The target is a BrxA/BrxB family bacilliredoxin from Salipaludibacillus. Its binding site spans an N-terminal helix and nearby surface, including a glycine- and cysteine-rich segment.

Target sequence: MLVEFQMFMNDVVQAARNDMVEAGYQQLTTPEEVEEVFSKPGSSLVLINSVCGCAGGIARPSAAYMKNYEVQADNYLTVFAGQDKEATEKARSYFKGYAPSSPSFALLKDGEIKMMLERHEIEGHEPIEVVQKLEKGVDTYFK

Starting minibinder, 65 residues: QTLMQRIDASVSPDVDRRMDRFVDEQVAAIRREIPGLTDPADIQRLKRILKLILKILFYLEFSHD

All structures and binding outcomes here are computed predictions, with no laboratory measurement behind them. Each mutant is made from, and compared with, the best design so far, and mutations are always in the binder.

What happens with isoleucine in place of Phe58, which sits in helix 3 against the target's Met9 and Val12?

Result: The mutant underperforms in silico, and no reliable binding pose emerges. The smaller, branched side chain may fill this hydrophobic patch poorly.

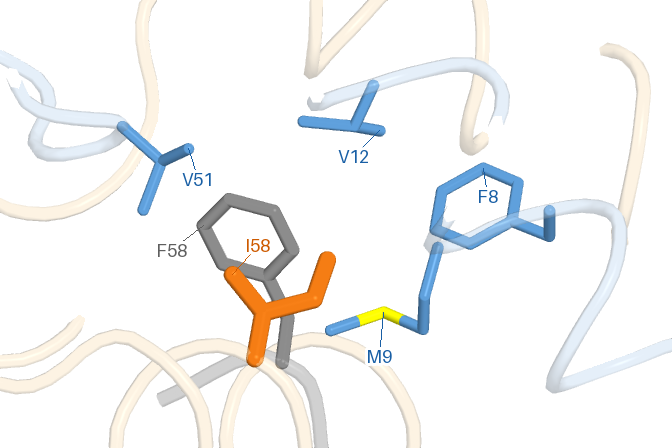
Isoleucine (orange) replaces Phe58 (gray) near the target's Phe8, Met9, Val12 and Val51 (blue). Each close-up shows one of several predicted models, with close polar atoms joined by dashes; only those that persist from model to model count as bonds in the text.

How does glutamate fare in place of Asp8, a helix 1 residue with no lasting target contact?

Result: The prediction is essentially unchanged, so Asp8 stays. Glutamate keeps the charge and likewise finds no steady partner.

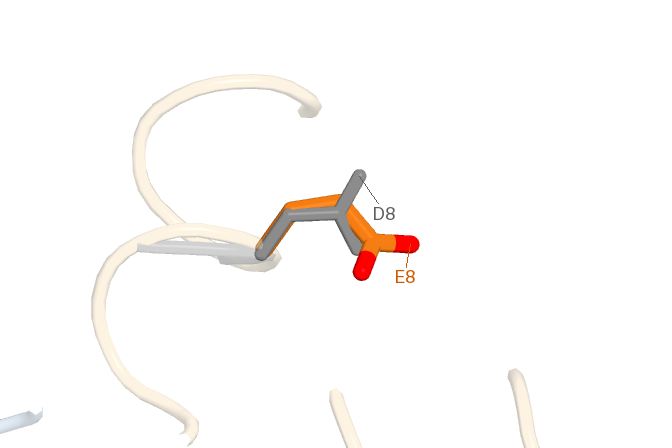
Glutamate replaces Asp8, with no target residue close enough to draw.

What about leucine in place of Pro13 and tryptophan in place of Phe58? The proline, in helix 2, has no steady target contact, while the phenylalanine meets the target's Met9 and Val12.

Result: The pair is predicted to destabilize the complex, and the binder's placement becomes uncertain. Tryptophan may be too bulky, though losing the proline could also matter.

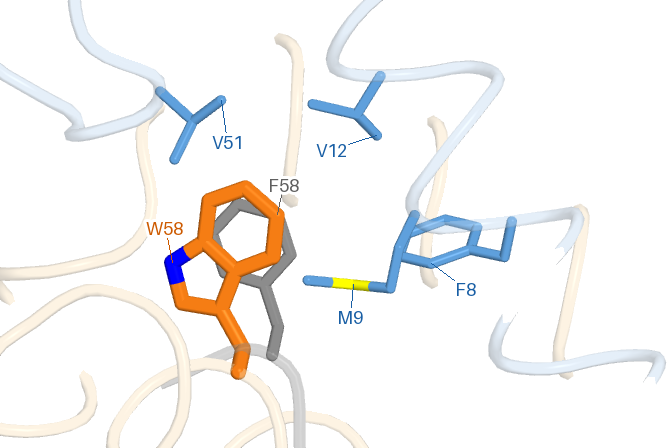
Tryptophan replaces Phe58 near the target's Phe8, Met9, Val12 and Val51.

In helix 2, Phe22 rests against the target's Glu4 and Phe8. What does arginine do in its place?

Result: It underperforms in silico, leaving no dependable pose. A possible attraction to the target's Glu4 apparently cannot replace the ring's packing.

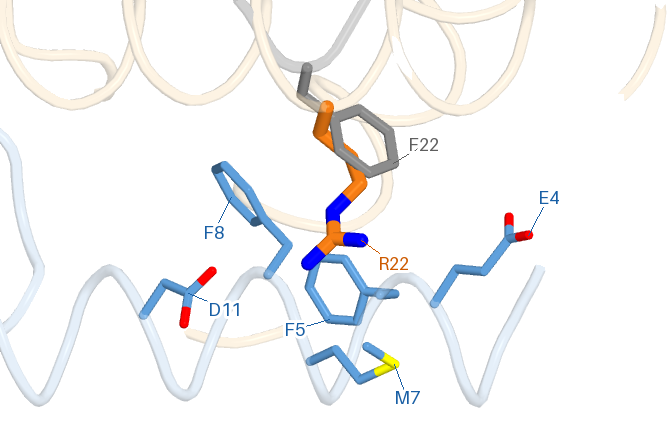
Arginine replaces Phe22 near the target's Glu4, Phe5 and Phe8.

Arg18, also in helix 2, lies against the target's Phe8. How does methionine fare in its place?

Result: This mutant far outperforms the starting design in silico and becomes the best design so far. Met18 touches the target's Phe8, Asp11 and Val12, suggesting that a flexible, uncharged chain suits this largely nonpolar face. Elsewhere, binder Ile53 now meets target Phe5, and binder Asp14 approaches the like-charged target Asp19.

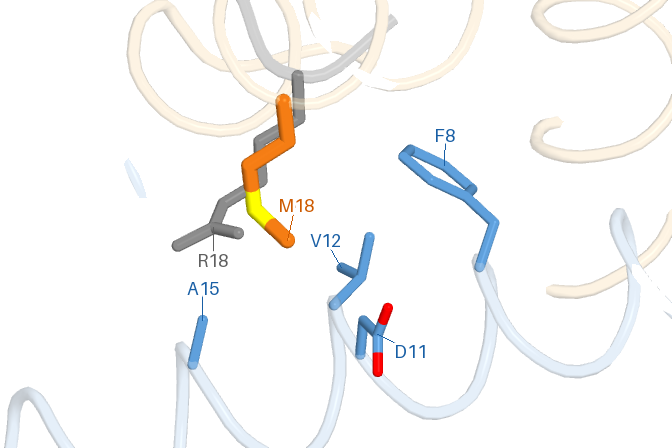
Methionine replaces Arg18 near the target's Phe8, Asp11, Val12 and Ala15.

What follows from lysine in place of Gln44, a helix 3 residue without consistent target contact?

Result: Lysine is predicted to stabilize the complex and is carried forward. It makes no steady contact either, so the contacts leave the gain unexplained.

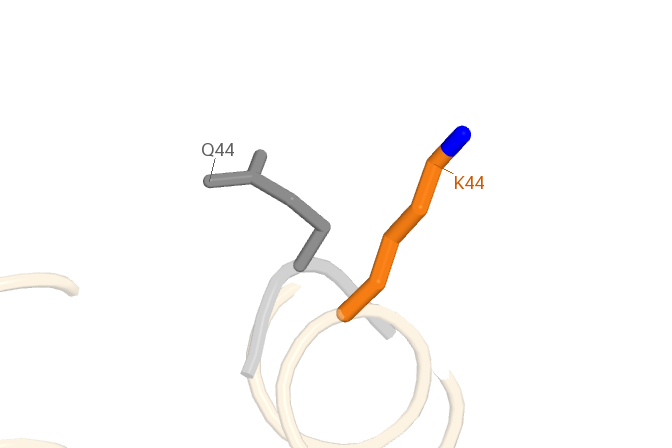
Lysine replaces Gln44, with no target residue close enough to draw.

What happens with arginine in place of Met18 and histidine in place of Glu61? Met18 now touches the target's Phe8, Asp11, Val12 and Ala15, while Glu61, in helix 3, touches target Met9.

Result: The mutant underperforms in silico. His61 still meets target Met9, but Arg18 retains only target Phe8. Binder Ile53 loses target Phe5, and binder Asp14 no longer neighbors target Asp19. Reduced packing at position 18 is a likely cause, though histidine may contribute.

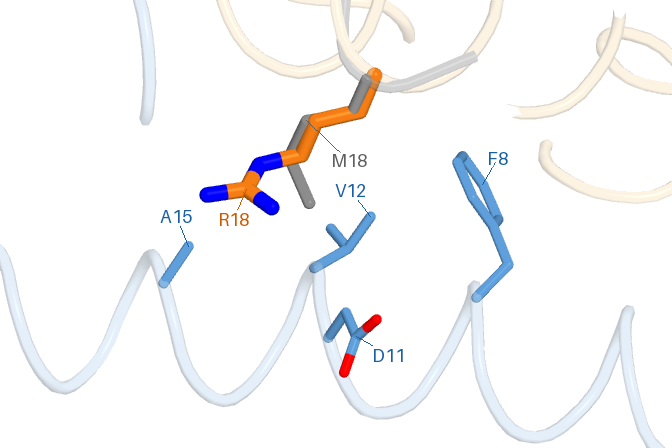
Arginine replaces Met18 near the target's Phe8, Asp11, Val12 and Ala15.

Arg32, in helix 2, has no steady partner on the target. What does lysine do in its place?

Result: Predicted binding stays about level, and Arg32 remains. Lysine preserves the charge and adds no lasting contact.

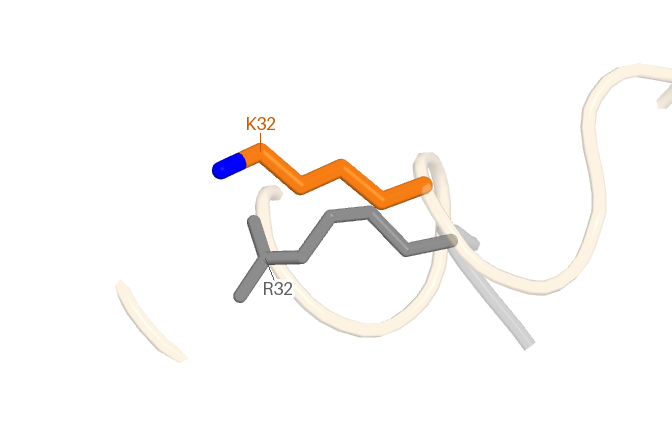
Lysine replaces Arg32, with no target residue close enough to draw.

How do tyrosine in place of Ala9 and valine in place of Phe62 fare? Ala9, in helix 1, grazes target Gly53, while Phe62, in helix 3, covers the target's Met9, Val13 and Val51.

Result: Together they are predicted to destabilize the complex. Tyr9 only brushes the target's Gly53, Cys54 and Glu123, and Val62 keeps just target Val51. Target Phe5 gains binder Glu61 but loses binder Phe22 and Ile53, and binder Phe58 loses target Val12. Valine is probably too short, although its effect is not isolated.

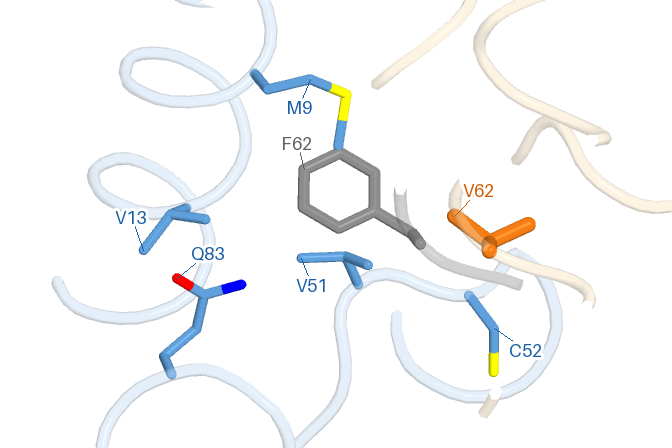
Valine replaces Phe62 near the target's Met9, Val13 and Val51.

What about threonine in place of Asp42 and lysine in place of Glu61, both in helix 3? Asp42 lacks steady target contact, and Glu61 leans on target Met9.

Result: The mutant outperforms the best design so far in silico, and both mutations are kept. Thr42 finds no steady partner, Lys61 still meets target Met9, and binder Asp65 gains contact with target Gly82. Removing negative charge may suit this acidic target, but neither mutation can be credited alone.

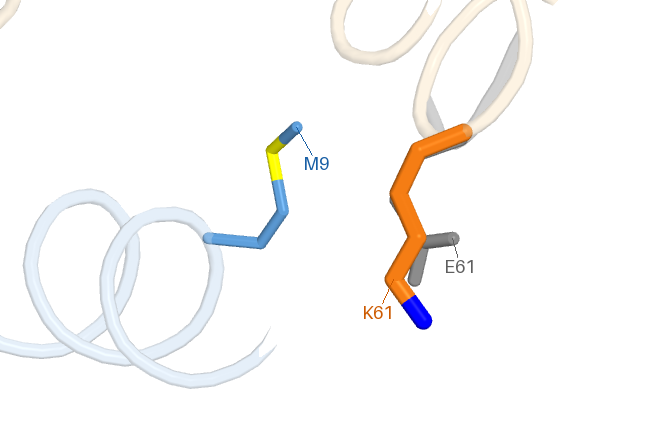
Lysine replaces Glu61 near the target's Met9.

In helix 2, Phe22 now touches the target's Glu4, Phe5 and Phe8, and Gln26 the target's Met1 and Glu4. What follows from lysine in place of Phe22 and methionine in place of Gln26?

Result: The combination underperforms in silico. Lys22 forms a salt bridge with target Glu4 and keeps target Phe8, while Met26 meets the target's Met1 and Phe5. Binder Lys61 loses target Met9, and binder Asp65 loses the target's Gly82 and Gln83. The salt bridge seems not to repay these losses, which either mutation could cause.

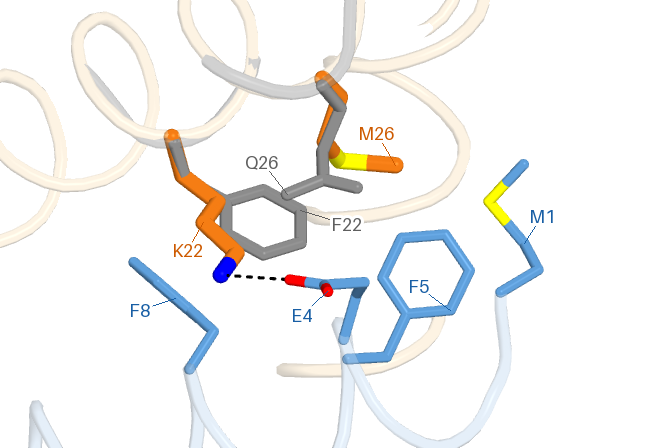
Lysine replaces Phe22 and methionine replaces Gln26 near the target's Met1, Glu4, Phe5 and Phe8.

How does methionine fare in place of Phe62, whose ring lies against the target's Met9, Val13 and Val51?

Result: It is predicted to destabilize the complex greatly. Met62 touches the target's Val51 and Cys52, leaving its Met9 and Val13. Binder Phe22 and Ile53 also lose target Phe5, and binder Phe58 loses target Val51. As with valine, hydrophobicity alone seems insufficient; a broad ring may be needed to bridge the target's helix and loop.

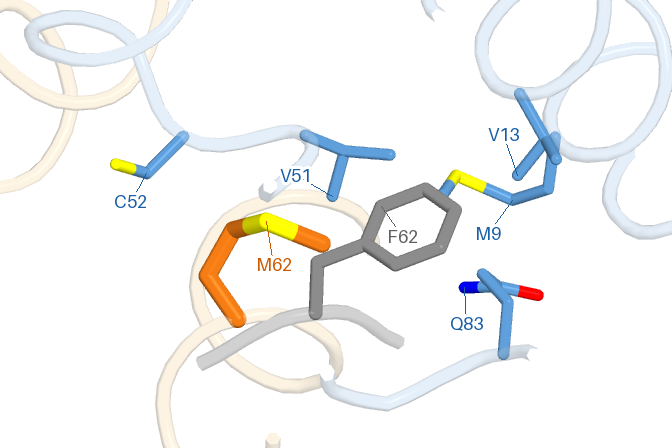
Methionine replaces Phe62 near the target's Met9, Val13, Val51 and Cys52.

What happens with arginine in place of Met18 and lysine in place of Pro40? Met18 spans the target's Phe8, Asp11, Val12 and Ala15, while Pro40, in helix 3, has no lasting target contact.

Result: In silico, the pair underperforms. Arg18 again keeps only target Phe8, and Lys40 gains no steady partner. Binder Asp65 picks up target Ala81, while binder Asp14 parts from target Asp19. Arginine's poorer packing is again the likely reason, though Lys40 may play a part.

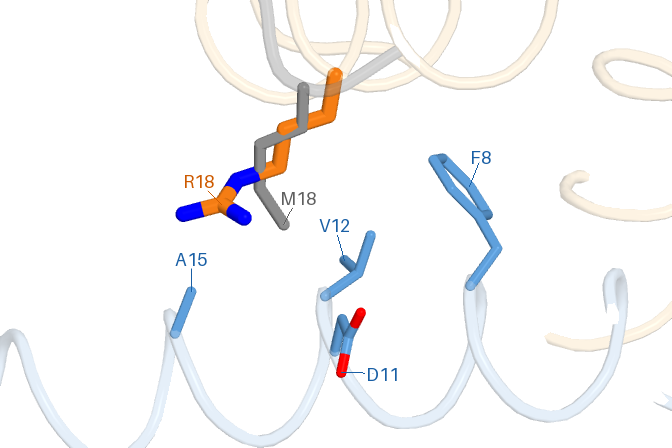
Arginine replaces Met18 near the target's Phe8, Asp11, Val12 and Ala15.

What about phenylalanine in place of Met18 and asparagine in place of Phe22? Both old residues touch target Phe8, and together they reach from the target's Glu4 to its Ala15.

Result: The mutant underperforms by a wide margin in silico and cannot be placed reliably on the target. Small, polar asparagine may forfeit packing, or a rigid ring at position 18 may fit badly.

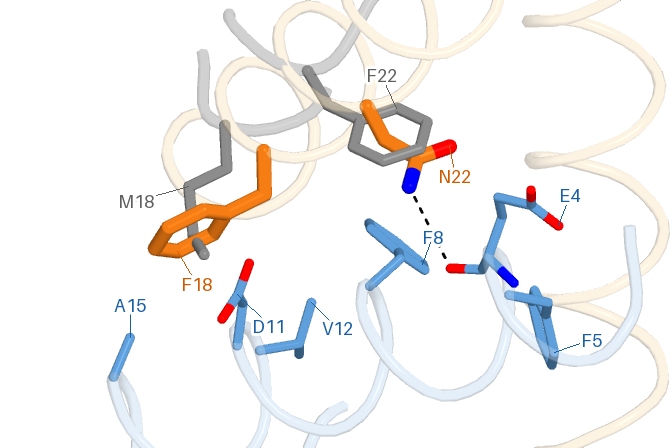
Phenylalanine replaces Met18 and asparagine replaces Phe22 near the target's Glu4, Phe5, Phe8 and Val12.

Phe58 now contacts the target's Val51 as well as its Met9 and Val12. What does isoleucine in place of Phe58 do in this setting?

Result: A large destabilization of the complex is predicted. Ile58 touches the target's Phe8 and Met9 but misses its Val12 and Val51. Binder Ile53 loses target Phe5, and binder Asp65 loses the target's Gly82 and Gln83. Isoleucine seems to lack the ring's reach.

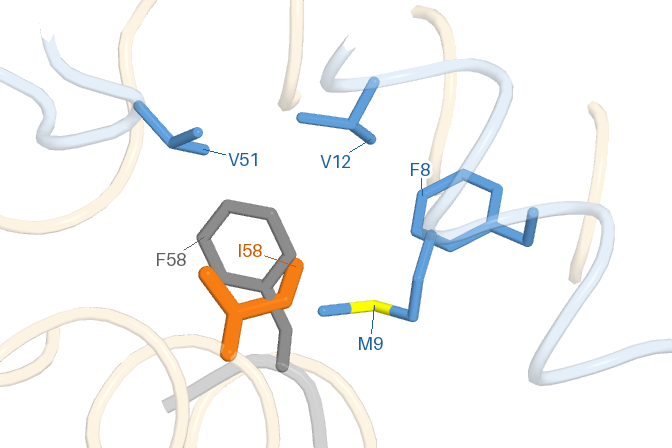
Isoleucine replaces Phe58 near the target's Phe8, Met9, Val12 and Val51.

Val11, in the loop after helix 1, just skims target Gly53. How does threonine fare in its place?

Result: Threonine underperforms in silico while making the same glancing contact. The contacts do not explain the loss.

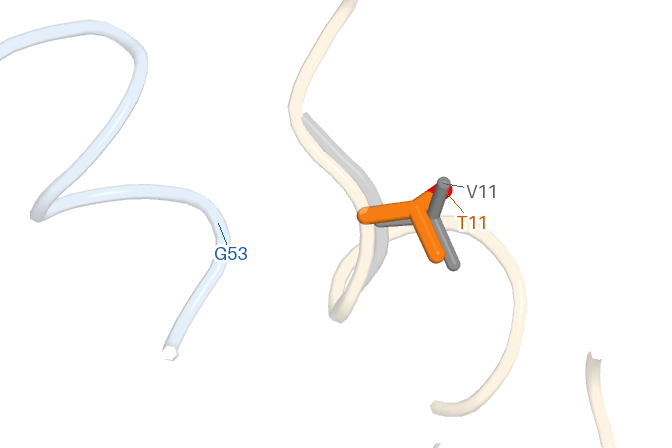
Threonine replaces Val11 near the target's Gly53.

What follows from aspartate in place of Gln26, which rests against the target's Met1 and Glu4?

Result: The mutation is predicted to destabilize the complex severely. Asp26 loses that packing and sets a negative charge beside target Glu4, so repulsion probably adds to the cost of a shorter side chain.

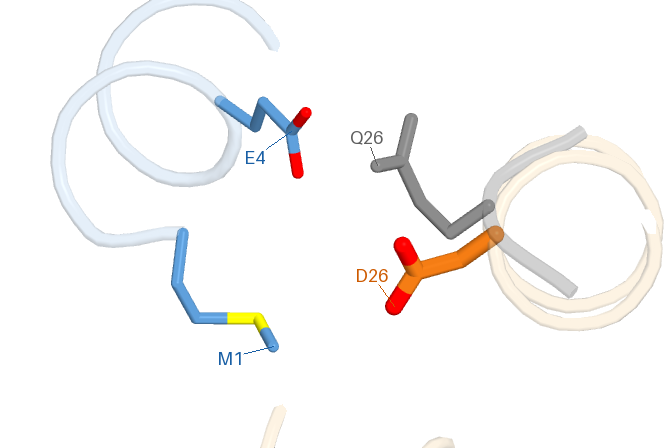
Aspartate replaces Gln26 near the target's Met1 and Glu4.

The best design overall carries Met18, Thr42, Lys44 and Lys61. It far outperforms the starting design in silico, and its interface is predicted with confidence.

Final sequence: QTLMQRIDASVSPDVDRMMDRFVDEQVAAIRREIPGLTDPATIKRLKRILKLILKILFYLKFSHD

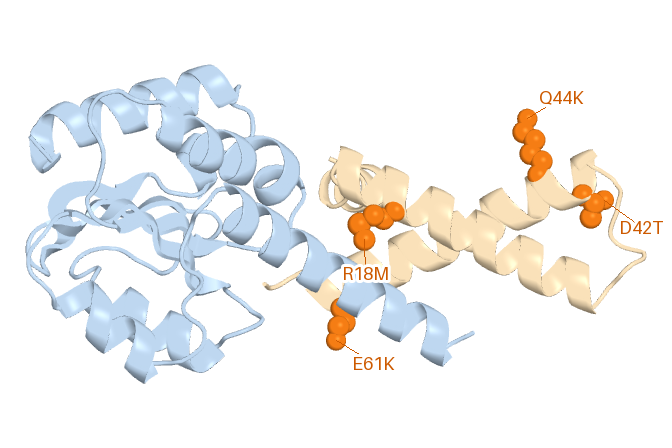
The final complex shows the target in pale blue and the binder in pale orange, with side chains that differ from the start as orange spheres.

The predictions favor a hydrophobic binder face over the target's Phe5, Phe8, Met9, Val12, Val13 and Val51. On the binder, that means flexible methionine at position 18 and phenylalanine at 22, 58 and 62, alongside the unvaried Val15, Met19, Ile53, Leu54 and Leu57. At the edges, binder Ser10 forms a backbone hydrogen bond with target Gly53, and binder Asp65 hydrogen bonds with the target's Gln83 and Ser102, though neither position is varied. The predictions also favor the binder's Val11, neutral Gln26, Lys44, and Thr42 paired with Lys61. They argue against arginine at binder position 18, positive charge at 22, smaller nonaromatic side chains at 58 or 62, and an acidic residue at 26, beside the target's Glu4.